Client: The target is a VRR-NUC domain protein from Lactobacillales: MLPEKKVENEIKKYLDHIGAYHIKIHGSAFMPAGTPDILACVKGVFVGIEVKKPKGGRVSDLQKLKIKQIEQAGGIGIVANDVLVVQERFEREHLV

My starting antibody Fv, numbered sequentially along each chain, is: VH: QVQLVQSGAEVKKPGASVKVSCKASGYNFLDHYLHWVRQAPGQGLEWMGYILPLLGTAKYHQNFKDRVTMTRDTSISTAYMELSRLRSDDTAVYYCARDLSMKLGRTGFAYWGQGTTVTVSS VL: DIVMSQSPSSLSASVGDRVTITCKSSQSLYYERTKQNYLAWYQQKPGKSPKLLIYWASTLQSGVPDRFSGSGSGTDFTLTISSLQPEDFATYYCQQNLEGYTFGQGTKLEIK

Consultant: All structures and outcomes here are computed, not measured.

Client: How does VH Y33L/K103R compare with the starting baseline? VH Tyr33 in CDR-H1 hydrogen-bonds to target Glu91, and VH Lys103 in CDR-H3 rests against target His17.

Consultant: Its predicted affinity falls far short, and no reliable pose emerges. Leucine cannot supply tyrosine's hydrogen bond, though either replacement could be responsible.

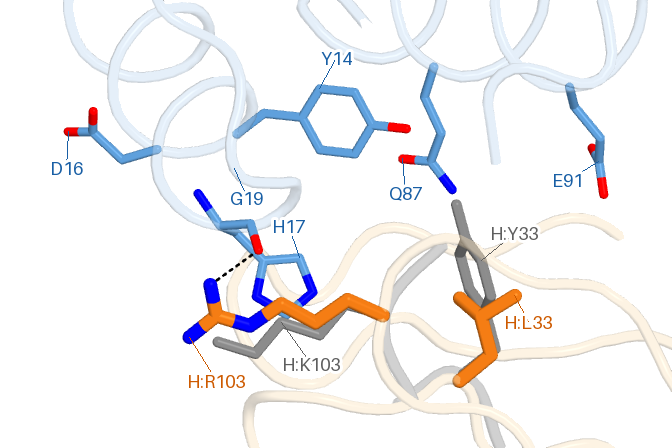
VH Y33L/K103R near target Glu91 and His17, with old side chains gray, new ones orange and target residues blue. Each close-up shows one of several predicted models, with close polar atoms joined by dashes; the description keeps to bonds found in a majority of the models.

Client: Is VH L104P with VL Y31H favourable? VH Leu104 in CDR-H3 contacts target Ile18 and Lys43; VL Tyr31 in CDR-L1 hydrogen-bonds to target Glu93 and touches His94.

Consultant: It looks neutral in the prediction, so the baseline stays. Proline only grazes the target. Histidine loses the hydrogen bonds but still lies against target Glu93 and His94, suggesting that ring packing matters more.

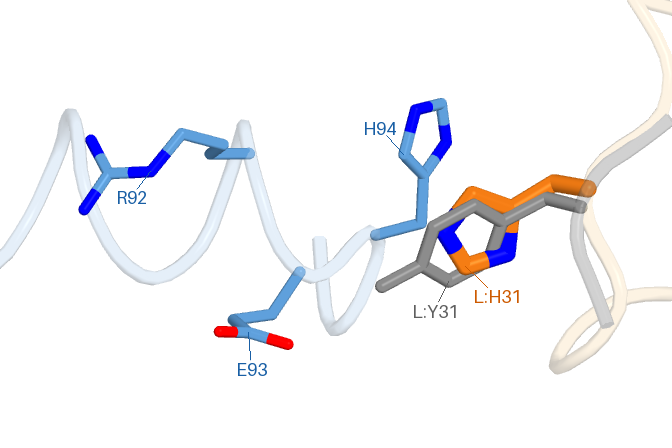
VL Y31H beside target Glu93 and His94.

Client: What would you anticipate from VH L30N/D31L in CDR-H1? VH Leu30 brushes target His17, and VH Asp31 hydrogen-bonds to it.

Consultant: A steep decline in predicted binding, without a dependable pose. Losing aspartate's side-chain bond may contribute.

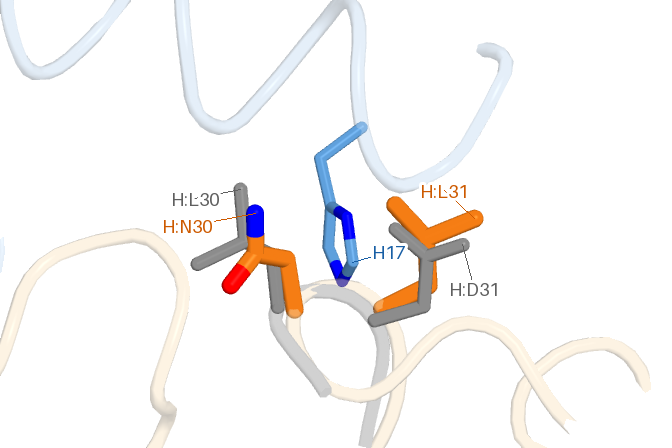
VH L30N/D31L beside target His17.

Client: Does VH L55F with VL R33L bind better or worse? VH Leu55 in CDR-H2 nestles among target Lys13, Tyr14 and Val83; VL Arg33 in CDR-L1 salt-bridges target Glu93.

Consultant: Much worse, the prediction says, with the pose unresolved. Phenylalanine may crowd the target's helices, and leucine cannot form a salt bridge.

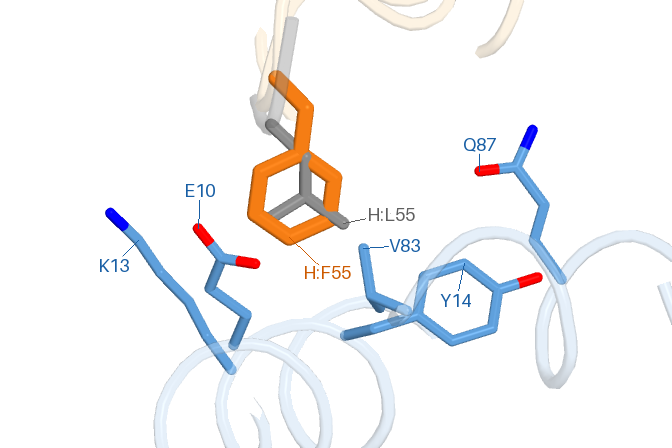
VH L55F among target Lys13, Tyr14 and Val83.

Client: How does VH D31N with VL R33L compare? The old residues bond to target His17 and Glu93, respectively.

Consultant: Modelled binding falls far below the baseline, with no trustworthy pose. The recurrence of VL R33L points toward the salt bridge, without isolating it.

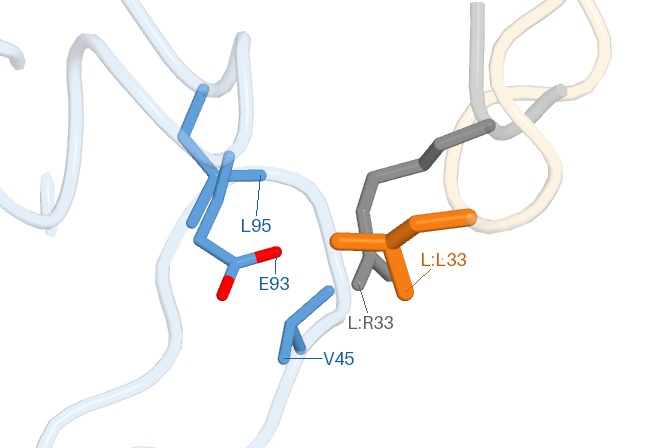
VL R33L near target Val45 and Glu93.

Client: Is VH L54F/R106N favourable? VH Leu54 in CDR-H2 touches target Lys13 and His17; VH Arg106 in CDR-H3 hydrogen-bonds to target Glu91's backbone.

Consultant: It is predicted to be strongly favourable, and becomes the baseline. Phenylalanine keeps both contacts, while asparagine skims target His94 and Val96. VH Leu30 and Lys103 gain backbone hydrogen bonds to target His17 and Lys43, respectively, and VH Met102 reaches target Val96. The broader ring may fit better, or the shorter asparagine may let CDR-H3 settle.

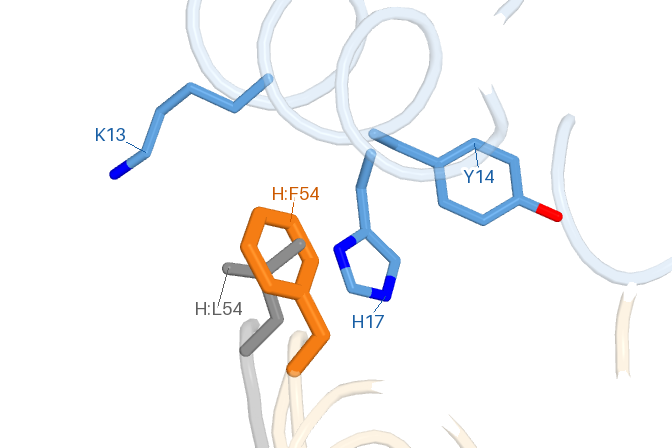
VH L54F beside target Lys13, Tyr14 and His17.

Client: What about VH M102E/K103R, replacing the CDR-H3 residues that touch target Val96 and Lys43?

Consultant: I expect a decline. Glutamate finds no lasting partner, and arginine hardly reaches target Lys43, although VH Leu104 picks up both lost contacts. A charge probably suits the nonpolar valine poorly.

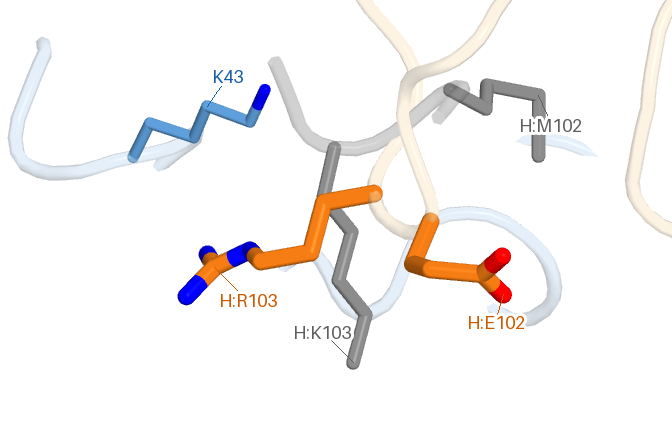
VH M102E/K103R near target Lys43, with the old binder overlaid on the new pose.

Client: I'm considering VH F54L/T57M in CDR-H2. VH Phe54 covers target Lys13 and His17; VH Thr57 touches target Leu84 and hydrogen-bonds to Gln87. Better or worse?

Consultant: Predicted binding drops sharply, leaving no credible pose. This mutant gives up both an aromatic ring and a hydroxyl, and either loss could matter.

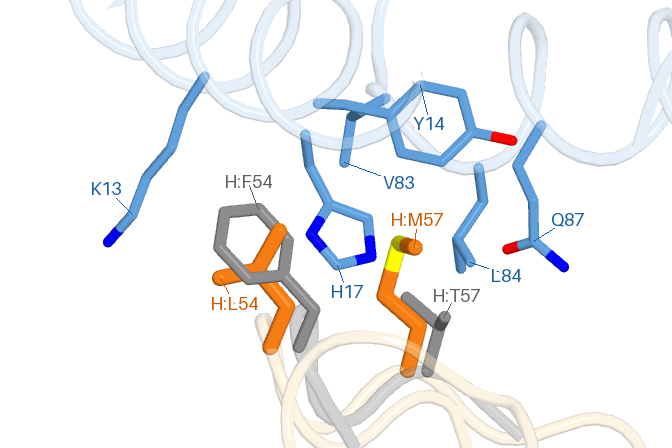
VH F54L/T57M near target Lys13, His17, Leu84 and Gln87.

Client: How does VH Y50V/L55I in CDR-H2 compare? VH Tyr50 hydrogen-bonds to target Glu91; VH Leu55 contacts target Tyr14 and Val83.

Consultant: Its computed affinity trails the baseline badly. Valine loses target Glu91, and isoleucine keeps only Tyr14. The first is probably too short and nonpolar, while the second's branching may spoil the fit.

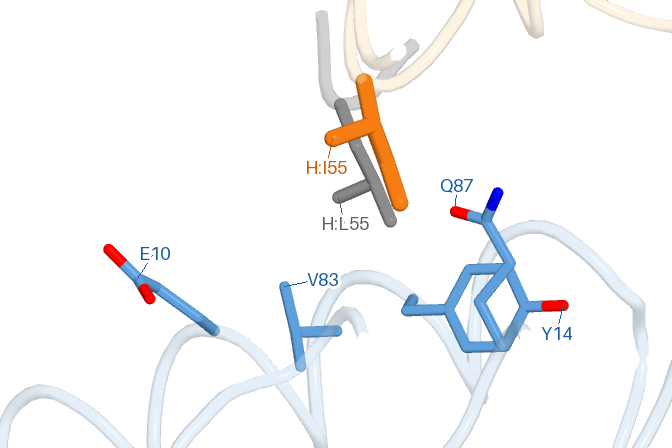
VH L55I near target Tyr14 and Val83.

Client: Is VH L55V with VL Y31K favourable? That leucine meets target Tyr14 and Val83, and the tyrosine meets target Glu93 and His94.

Consultant: Strongly unfavourable, as modelled. Lysine gains a salt bridge to target Glu93 and a hydrogen bond to Arg92's backbone, but valine scarcely reaches its neighbours. The new polar contacts apparently cannot offset the lost leucine packing or aromatic ring.

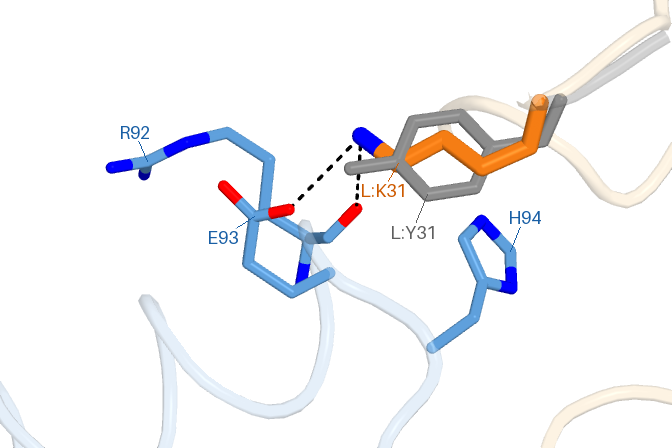
VL Y31K beside target Arg92, Glu93 and His94.

Client: What would you anticipate from VL Y31E/L98H? VL Tyr31 bonds to target Glu93; VL Leu98 in CDR-L3 holds target His94 through packing and a backbone hydrogen bond.

Consultant: A predicted decline. Histidine trades packing for another hydrogen bond to target His94, while glutamate loses target Glu93, plausibly because like charges repel.

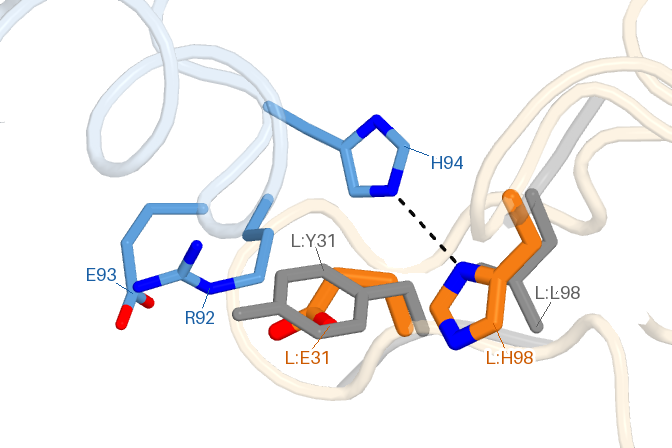
VL Y31E/L98H beside target Glu93 and His94.

Client: Is VH D31T with VL Y38Q better or worse? VH Asp31 now only grazes target His17; VL Tyr38 in CDR-L1 leans on target His94.

Consultant: Expected binding is far worse, and the pose is uncertain. Removing the ring against target His94 is a plausible cause.

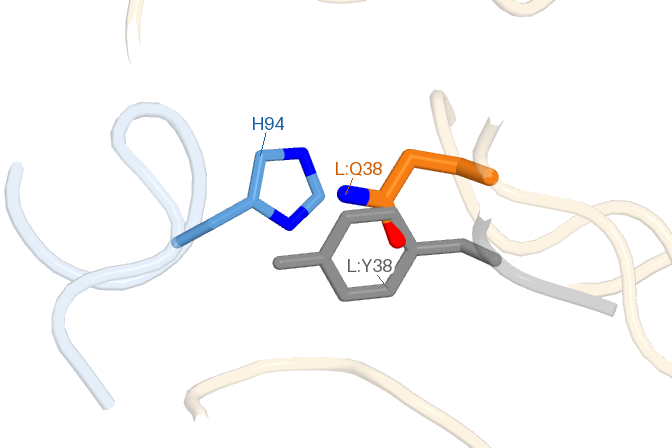
VL Y38Q beside target His94.

Client: How does VH D31R/L52Y compare? VH Asp31 skims target His17, and VH Leu52 in CDR-H2 contacts target Gln87.

Consultant: Its predicted affinity closely matches the baseline, which stays. Arginine lies along target His17 and bonds to its backbone, and tyrosine adds target Tyr14. These extra contacts leave the flat result unexplained.

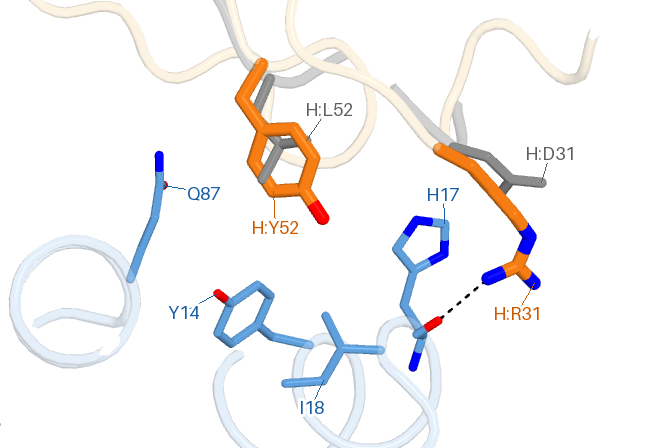
VH D31R/L52Y near target Tyr14, His17 and Gln87.

Client: Is VH Y33L/G105R favourable? VH Tyr33 bonds to target Glu91; VH Gly105 in CDR-H3 lightly touches target Lys43, His94 and Val96.

Consultant: The prediction is very unfavourable. Arginine reaches target Val96, but leucine loses target Glu91, and VH Thr57 loses its bond to target Gln87. Those missing hydrogen bonds probably outweigh the gains.

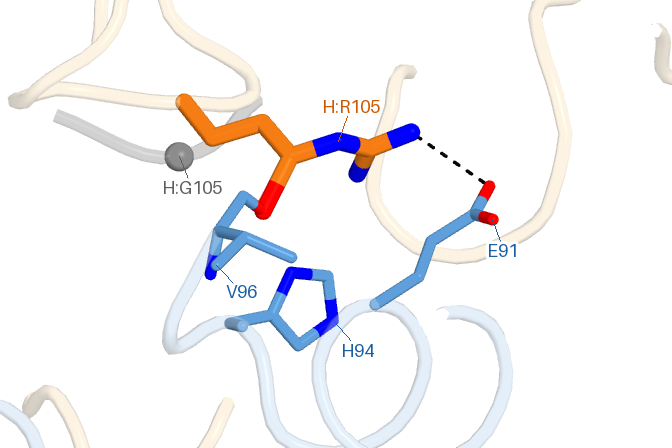
VH G105R near target His94 and Val96.

Client: What would VH Y33L/M102T do? The old residues contact target Glu91 and Val96, respectively.

Consultant: I expect weaker binding. Threonine makes a backbone hydrogen bond to target Lys43, while leucine hardly meets target Glu91, which VL Tyr101 picks up. Every mutant carrying VH Y33L declines, suggesting that the tyrosine matters.

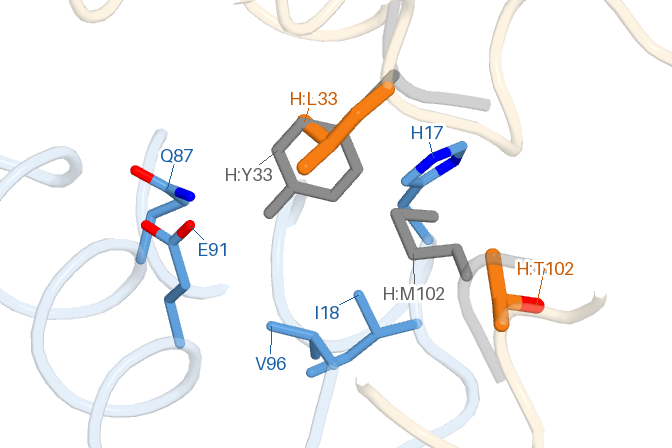
VH Y33L/M102T near target Glu91 and Val96.

Client: Is VH L52Y with VL N97E better or worse? VH Leu52 touches target Gln87; VL Asn97 in CDR-L3 brushes target His94.

Consultant: Better; predicted binding improves, and this becomes the baseline. Tyrosine settles against target Tyr14, glutamate still only brushes target His94, and VH Met102 gains a backbone bond to target Lys43. Aromatic packing may help, but VH D31R/L52Y looks neutral, so neither replacement earns sole credit.

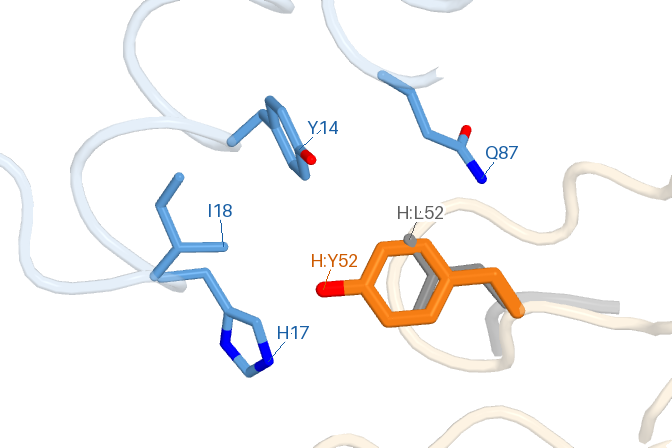
VH L52Y near target Tyr14 and Gln87.

Client: Which design is best overall?

Consultant: The one carrying VH L52Y/L54F/R106N and VL N97E. It is predicted to bind far better than the start, with moderate confidence in its interface: VH: QVQLVQSGAEVKKPGASVKVSCKASGYNFLDHYLHWVRQAPGQGLEWMGYIYPFLGTAKYHQNFKDRVTMTRDTSISTAYMELSRLRSDDTAVYYCARDLSMKLGNTGFAYWGQGTTVTVSS VL: DIVMSQSPSSLSASVGDRVTITCKSSQSLYYERTKQNYLAWYQQKPGKSPKLLIYWASTLQSGVPDRFSGSGSGTDFTLTISSLQPEDFATYYCQQELEGYTFGQGTKLEIK

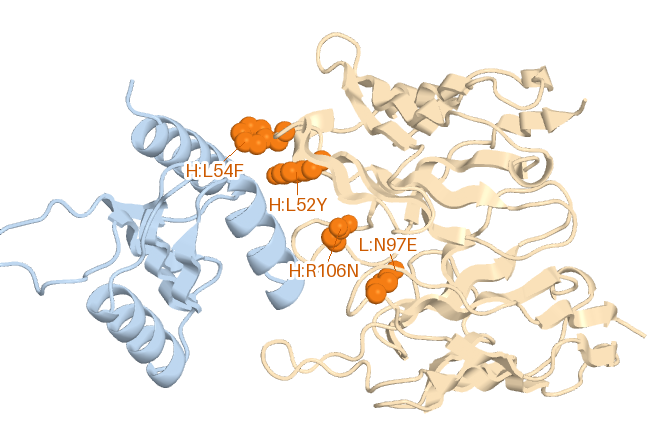
The final complex, with the target pale blue, the binder pale orange and side chains that differ from the start as orange spheres.

Client: What does this target want from a binder?

Consultant: The predictions favour aromatic rings at VH 52 and 54 and leucine at VH 55, covering the target's helical surface around Lys13, Tyr14, His17 and Val83. They favour hydroxyls nearby: VH Tyr33 and Tyr50 for target Glu91, and VH Thr57 for target Gln87. CDR-H3 holds target Lys43 through backbone bonds. Target Glu93 and His94 appear to suit VL Arg33 and rings at VL 31 and 38.

They disfavour removing those hydroxyls or that arginine, reshaping VH Leu55, and placing glutamate at VL 31 or VH 102. Because the replacements come in pairs, each single-position preference remains an inference.